Researcher: This site asks a binder to cover exposed hydrophobic side chains while accommodating the acidic and basic residues around them. The target is a dinitrogenase iron-molybdenum cofactor biosynthesis domain-containing protein from Eubacteriales.

Its sequence is: MLYKIAVASSDGKVINQHFGRTETFYISEVNDNRSYHLLEERRIRAICMGGEHDASALNTIADKLADCKYVLVSQIGPGAEYVLNQKGVTVLVIRDYFDNAIQKLMEYDEKVNFIY

The starting design, an 82-residue minibinder, is: MISIIFKDLKASELYRKIARVFFPDDDDEDGLLKLEEIGFDESMTLEEIKEKALEILDKSDDPRARYVRPNVKFLYYFFSNN

Predicted starting complex, target first:
Amino acid sequence: MLYKIAVASSDGKVINQHFGRTETFYISEVNDNRSYHLLEERRIRAICMGGEHDASALNTIADKLADCKYVLVSQIGPGAEYVLNQKGVTVLVIRDYFDNAIQKLMEYDEKVNFIY
Amino acid sequence: MISIIFKDLKASELYRKIARVFFPDDDDEDGLLKLEEIGFDESMTLEEIKEKALEILDKSDDPRARYVRPNVKFLYYFFSNN
């Protein structure tokens, strides 16, 4: 089953970024054979107008990630968590090496989403 | 003393991660204190931590409980299969 995982990382090696502070998400695509490959580095600009557009900026960022099944971050506020989930994106808070976290997530996803 | 450390390592890690998930606006120390206040105990096993966390989420009327639940299950899986 094909799906995308967005990871908040500063270096593409460690999941180390707060959702609201990262400017780049590493987008990986998972294949049915339990492998993944980096699809793109998606640049997401913070839309900050002195705080007056925080909700609008949050929805804009979440829309740019709405094609992903999962977002992996080291930290996230409840507001961002809510908006992502409303768009069908599952938020997983974890701090780990990129590859290990994605491998474990693929194993977990297969277990949870198994179809007879 | 050292053998005690080996015994609880996985459970200790899950416990810390659950605190982060439940209380994202608190620093680690405050989050851990809040976890104790709602009935968690540092001596709990992996299974006990998961069951307690899910029980709290399942009883909650807060919509956030539904969004956090998959993270709790994932973290339990993560530390159970190391």

How do they meet?

Modeller: All structures and binding outcomes here are computational estimates, with no measurements behind them. The binder's fourth helix supplies most contacts, lying across the target's strand residues Leu92, Val93 and Ile94 and the neighboring helices. A binder loop carrying Pro24 and Asp25 reaches target Pro78.

Researcher: With that as the working design, what comes of alanine in place of Asp25 and glycine in place of Phe74?

Modeller: The variant ranks far worse. Binder Phe74 originally nestles among target Leu92, Ile94, Lys104, Leu105 and Tyr108. Glycine removes the ring and may loosen the helix, while alanine shortens the side chain meeting target Pro78. No reliable pose emerges, so both explanations are inferences.

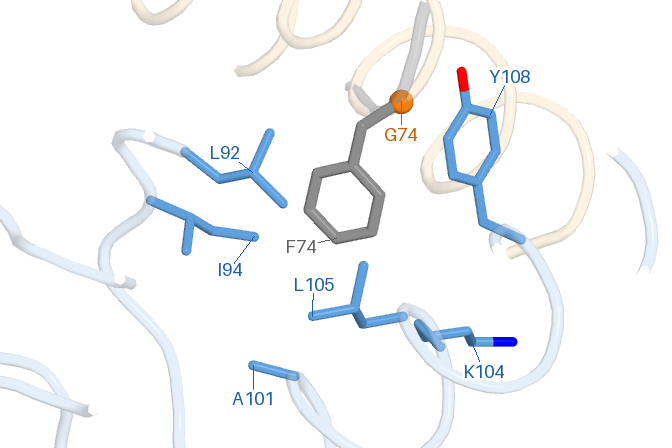
Glycine in place of Phe74, overlaid on the earlier pose, with the old side chain gray, the new residue orange and target residues including Leu92, Ile94 and Tyr108 blue. Throughout, dashed lines are the polar contacts of just the one model drawn; a bond that most other predictions lack is treated as absent in the text.

Researcher: What about methionine in place of both Asn71 and Leu75, with tyrosine in place of Phe78?

Modeller: These fourth-helix substitutions are predicted to impair binding greatly. Binder Met71 keeps contact with target Leu92 but loses asparagine's hydrogen bond to the target's Val93 backbone, and Met75 finds no lasting partner. Binder Tyr78 adds a hydrogen bond to target Asp96, but the pose shifts, and binder Arg64 loses its salt bridge to target Glu81.

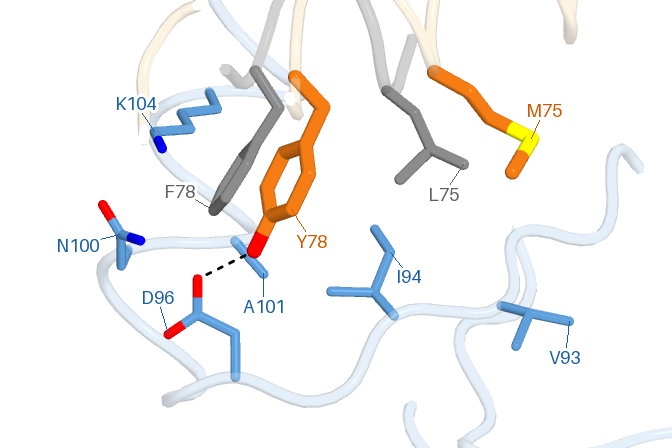
Tyrosine in place of Phe78 and methionine in place of Leu75, with target Val93, Ile94 and Asp96.

Researcher: And phenylalanine in place of Arg20, valine in place of Arg64 and arginine in place of Lys73?

Modeller: The calculation strongly disfavors them. Valine cannot reproduce the salt bridge to target Glu81, one plausible cost. Binder Arg20, in the first helix, originally grazes target Gln75 and Val93, and Lys73 rests on target Tyr108. The variant's placement is too uncertain to describe new contacts.

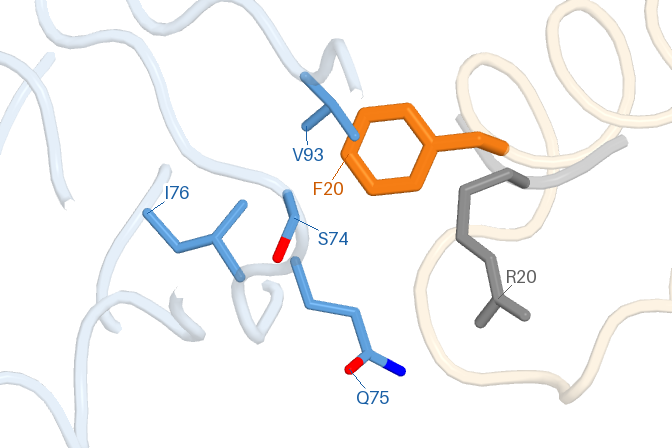
Phenylalanine in place of Arg20, overlaid on the earlier pose beside target Gln75 and Val93.

Researcher: How does arginine in place of Val68 fare with glutamate in place of Phe78?

Modeller: It ranks worse. Binder Arg68 takes over the salt bridge to target Glu81 from Arg64. Binder Glu78 gives up the ring's packing against target Ile94, Asp96 and Lys104 and brings a negative charge near that aspartate, which probably repels it.

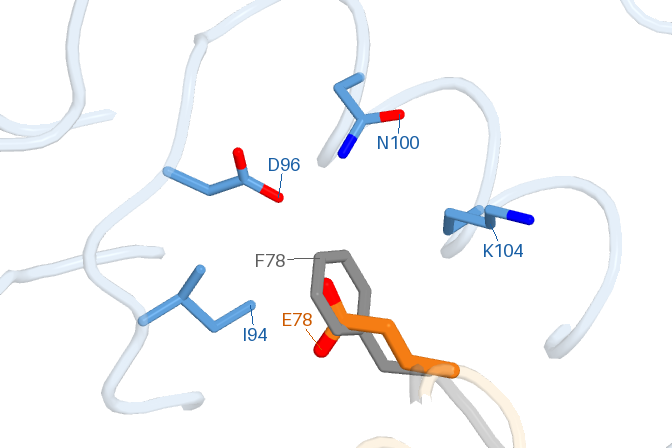
Glutamate in place of Phe78, with target Ile94, Asp96 and Lys104.

Researcher: Consider alanine in place of Val21, glutamine in place of Asn71 and phenylalanine in place of Tyr77.

Modeller: That set is predicted to destabilize the complex. Binder Gln71 preserves the hydrogen bond to the target's Val93 backbone and adds one to target Glu81, while Ala21 loses only a faint contact. Likelier costs are that binder Phe77 lacks the hydroxyl that bonds to target Glu107, and Phe74 loses contact with target Ile94 and Lys104.

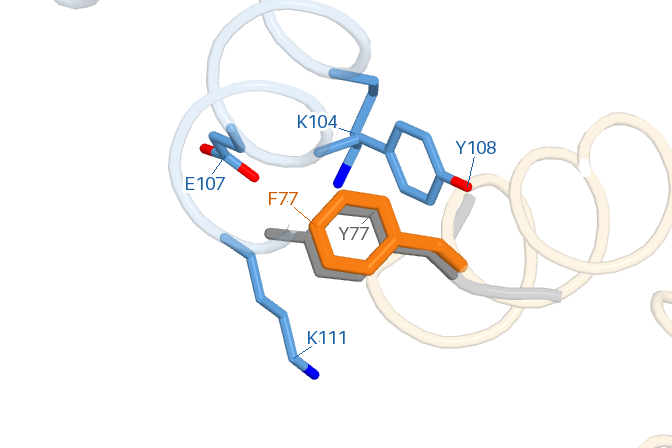
Phenylalanine in place of Tyr77, with target Glu107, Tyr108 and Lys111.

Researcher: What about proline in place of Ser3 and asparagine in place of Lys17?

Modeller: This variant ranks far better and becomes the working design. Direct contacts explain little: binder position 3, in a loop, has no steady partner either way, and Asn17, in the first helix, only brushes target Ile94. Elsewhere, binder Arg20 now lies against target Arg95, and the Pro24 backbone hydrogen-bonds to target Gln75, so the benefit may be indirect.

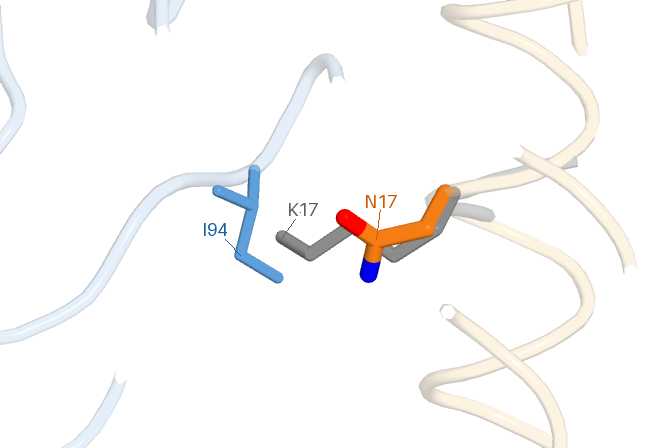
Asparagine in place of Lys17, with target Ile94.

Researcher: On that background, what do threonine in place of Tyr67 and glutamine in place of Phe74 do?

Modeller: They are predicted to impair binding severely, leaving no dependable pose. Binder Tyr67 ordinarily lies against target Glu81, Tyr82 and Asn85 and hydrogen-bonds to target Gln86. Threonine is probably too short for that, and glutamine too polar for the hydrophobic patch under binder Phe74.

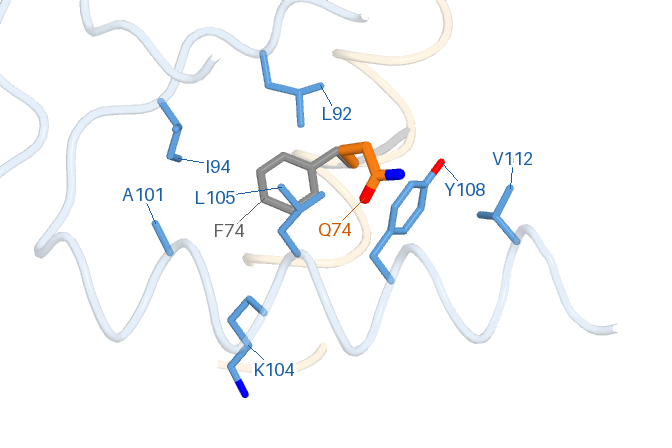
Glutamine in place of Phe74, overlaid on the earlier pose among target Leu92, Ile94 and Leu105.

Researcher: And tyrosine in place of Phe40 with phenylalanine in place of Tyr77?

Modeller: The pair ranks far worse. Binder loop position 40 has no lasting target contact with either ring. Binder Phe77 keeps its packing but again forfeits the hydrogen bond to target Glu107. The recently gained contacts of binder Arg20 and Pro24 also disappear, which may contribute.

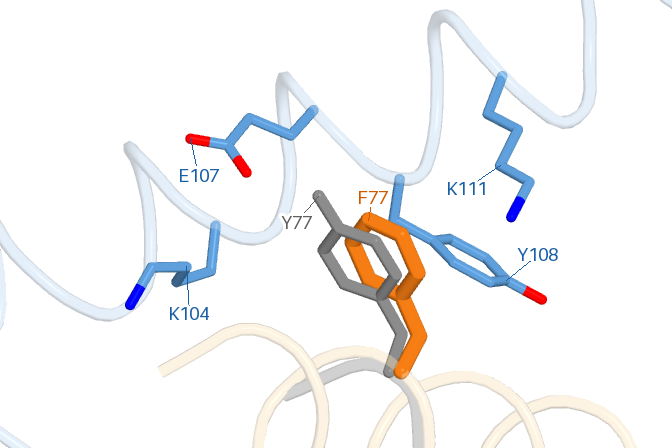
Phenylalanine in place of Tyr77, beside target Lys104, Glu107 and Tyr108.

Researcher: What happens with histidine in place of Pro70 and glutamate in place of Tyr77?

Modeller: They are strongly disfavored by the calculation. Binder His70 turns a glancing contact with target Thr90 into packing, and Glu77 forms a salt bridge with target Lys111. However, both the packing and the hydrogen bond with target Glu107 vanish, and the gains apparently do not compensate.

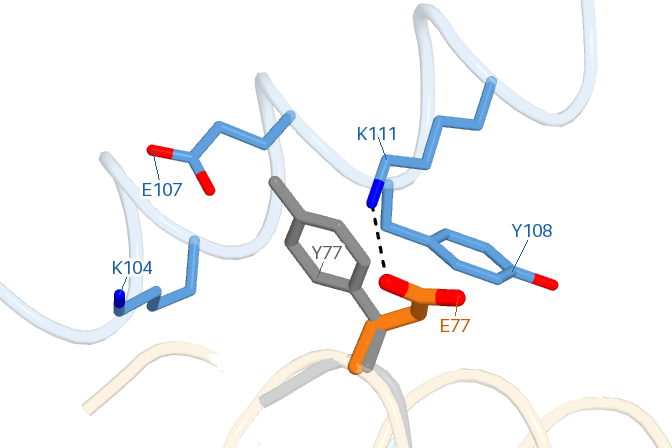
Glutamate in place of Tyr77, with target Glu107 and Lys111.

Researcher: How about isoleucine in place of Phe22, with phenylalanine in place of both Lys73 and Tyr77?

Modeller: This is predicted to destabilize the complex greatly. Binder Phe73 only skims target Tyr108, where lysine packs, and Phe77 cannot hydrogen-bond to target Glu107. Binder position 22 makes no steady target contact, so any effect there may come through the binder's fold.

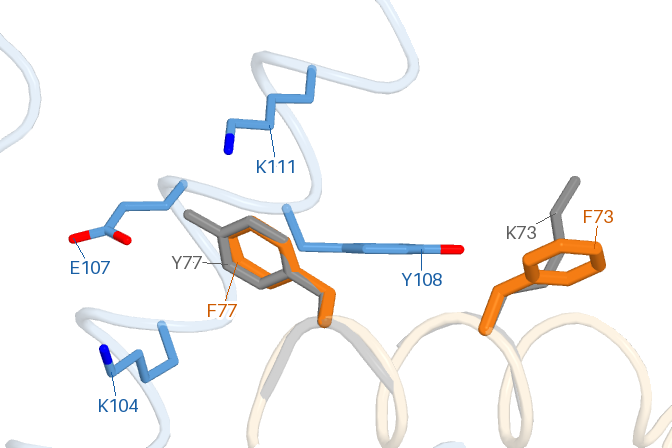
Phenylalanine in place of Tyr77 and Lys73, with target Glu107 and Tyr108.

Researcher: Take glutamate in place of Lys73, tryptophan in place of Phe74 and leucine in place of Asn81.

Modeller: That ranks far worse. Binder Trp74 loses target Ile94 and Lys104, suggesting that the larger ring fits poorly, and Glu73 hardly reaches target Tyr108. Binder Leu81 trades a backbone hydrogen bond to target Lys104 for packing, and even the unchanged Tyr77 loses its bond to target Glu107.

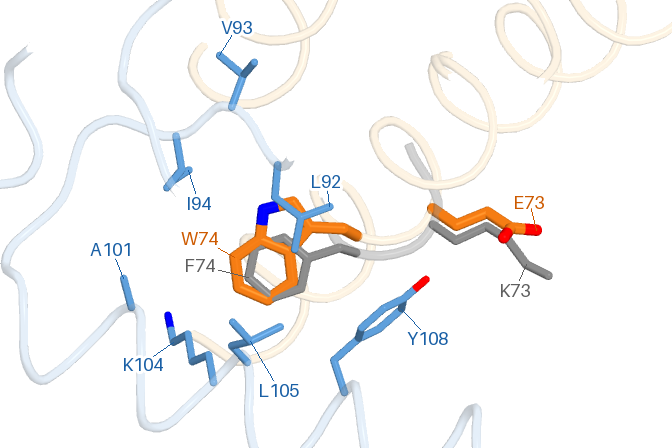
Tryptophan in place of Phe74 and glutamate in place of Lys73, with target Leu92, Ile94 and Tyr108.

Researcher: What of arginine in place of Tyr77 and glutamate in place of Asn82?

Modeller: The calculation disfavors them heavily. Binder Arg77 loses tyrosine's contacts with target Glu107 and sits near target Lys111, where like charges may repel. At the binder's tail, Glu82 gives up a hydrogen bond to target Asn100, and Asn81 loses its bond to target Lys104.

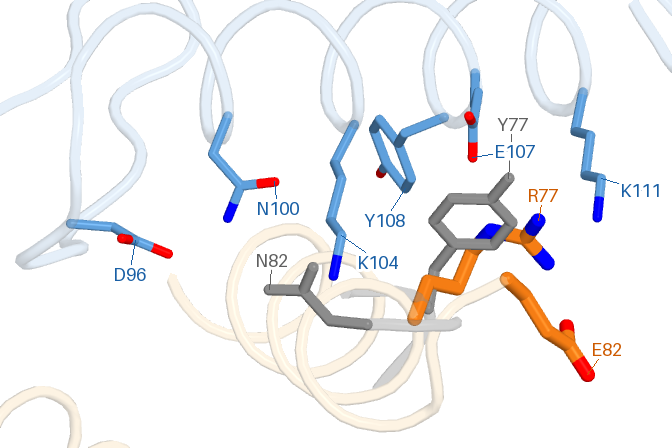
Arginine in place of Tyr77 and glutamate in place of Asn82, with target Asn100, Glu107 and Lys111.

Researcher: And isoleucine in place of Lys73, phenylalanine in place of Tyr77 and leucine in place of Asn81?

Modeller: Together they are predicted to impair binding sharply. The original residues meet target Lys104, Glu107, Tyr108 and Lys111, a largely charged surface that may suit purely hydrophobic replacements poorly. Without a trustworthy pose, that remains conjecture.

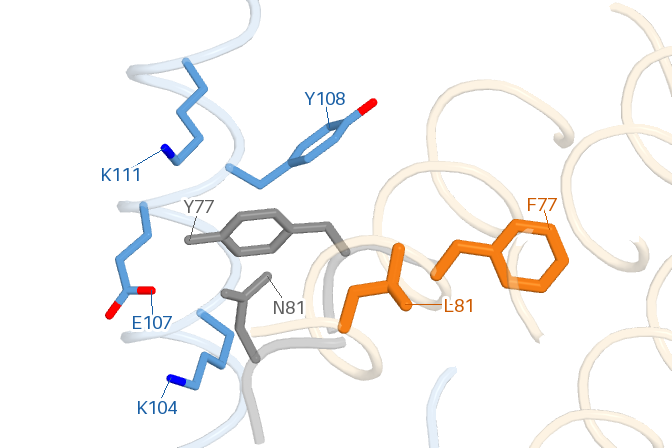
Phenylalanine in place of Tyr77 and leucine in place of Asn81, overlaid on the earlier pose near target Lys104 and Glu107.

Researcher: What follows from phenylalanine in place of Asp25 and glutamate in place of Asn81?

Modeller: The variant ranks worse, for reasons the contacts do not reveal. Binder Phe25 meets target Pro78 more fully than aspartate does, and Glu81 retains the backbone hydrogen bond to target Lys104.

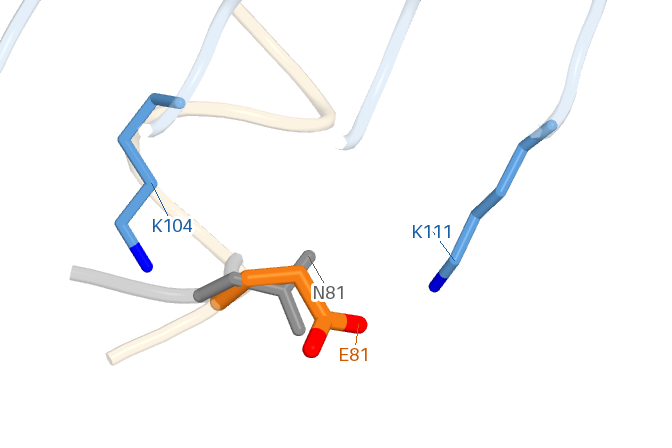
Glutamate in place of Asn81, with target Lys104 and Lys111.

Researcher: Consider alanine in place of Val21, glutamate in place of Lys73 and lysine in place of Phe78.

Modeller: These are predicted to improve binding, and all three enter the working design. Binder Lys78 keeps the packing against target Ile94, Asp96 and Lys104 and adds a salt bridge to that aspartate; its long carbon chain plausibly stands in for the ring. Binder Glu73 now both packs against and hydrogen-bonds to target Tyr108.

Binder Ala21, like valine, only grazes target Val93. Meanwhile binder Pro24 exchanges target Gln75 and Pro78 for target Ile76 and Val93, bonding backbone to backbone with the isoleucine. No substitution earns sole credit, and Ala21 and Glu73 each also appear in a disfavored variant.

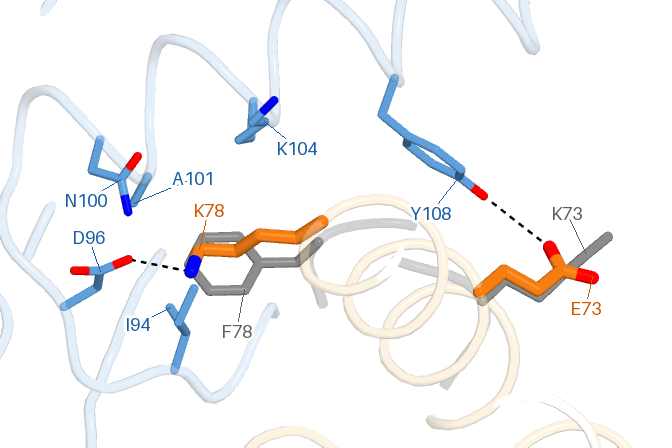
Lysine in place of Phe78 and glutamate in place of Lys73, with target Ile94, Asp96 and Tyr108.

Researcher: From there, what about alanine in place of Tyr15 and glutamate in place of Asp25?

Modeller: They rank far worse. In the working design, binder Asp25 hydrogen-bonds to target His18 and touches target Ile76 and Gly77. Glutamate meets target Gly77 and Pro78 without that bond, and the loop's backbone bonds rearrange, suggesting it is too long. Binder position 15 has no steady target contact, though losing its ring could disturb the fold.

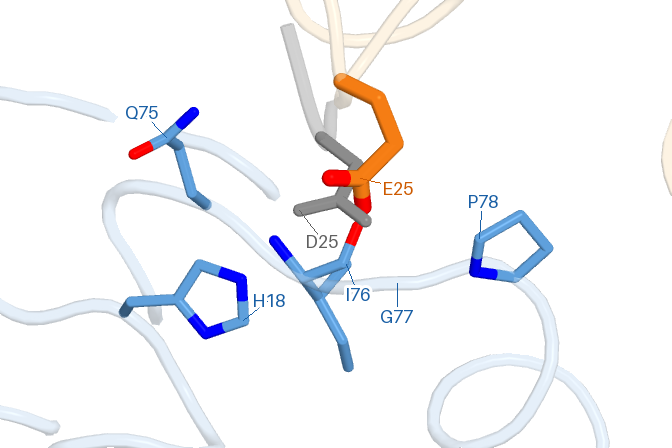
Glutamate in place of Asp25, with target His18, Ile76, Gly77 and Pro78.

Researcher: And leucine in place of Glu73 with tyrosine in place of Lys78?

Modeller: The pair is predicted to destabilize the complex greatly. Binder Leu73 still touches target Tyr108 but cannot hydrogen-bond to it. Binder Tyr78 gains hydrogen bonds to target Asp96 and Asn100 yet sacrifices the salt bridge, which may matter more. Binder Pro24 also loses its hold on target Ile76 and Val93.

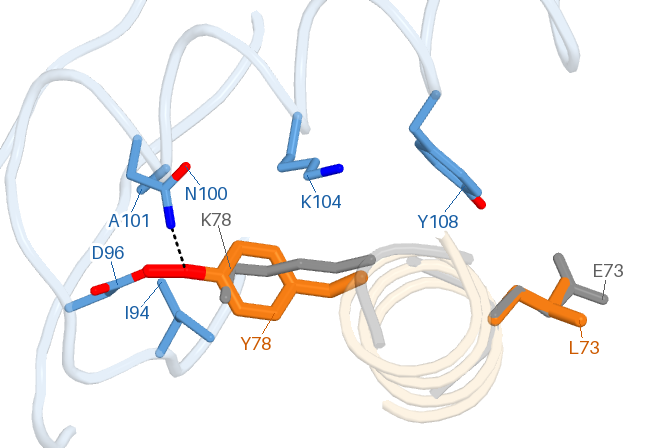
Tyrosine in place of Lys78 and leucine in place of Glu73, with target Asp96, Asn100 and Tyr108.

Researcher: Which design ranks best overall?

Modeller: The one carrying Pro3, Asn17, Ala21, Glu73 and Lys78. It ranks far better than the start, and its interface is predicted with confidence.

Its sequence is: MIPIIFKDLKASELYRNIARAFFPDDDDEDGLLKLEEIGFDESMTLEEIKEKALEILDKSDDPRARYVRPNVEFLYYKFSNN

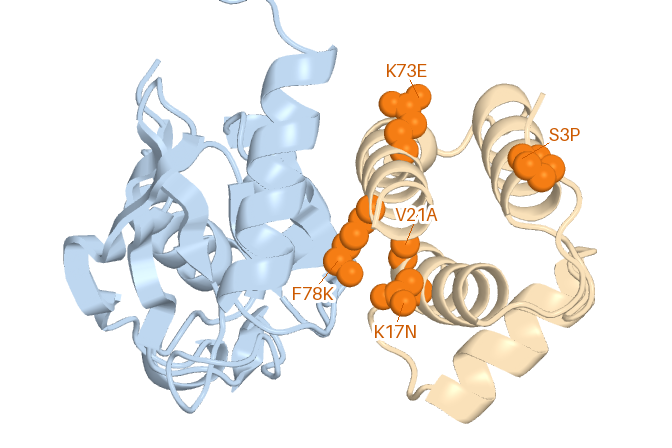
The whole final complex, with the target pale blue, the binder pale orange and side chains that differ from the start as orange spheres.

Researcher: What does this target want from a binder?

Modeller: Since the substitutions come in groups, individual preferences are inferred. The predictions favor a binder helix with phenylalanine at 74 on the hydrophobic patch, flanked by side chains that both pack and make polar bonds. Binder Arg64 pairs with target Glu81, Tyr67 with target Gln86, Asn71 with the target's Val93 backbone, Glu73 with target Tyr108, Tyr77 with target Glu107, and Lys78 with target Asp96. They also favor keeping binder Pro24 and Asp25 against the target's loops, and Asn81 by target Lys104.

The predictions argue against shrinking or enlarging binder Phe74 or making it polar, replacing Tyr77 even with phenylalanine, placing an acid beside target Asp96, and exchanging the interface's polar residues for purely hydrophobic ones.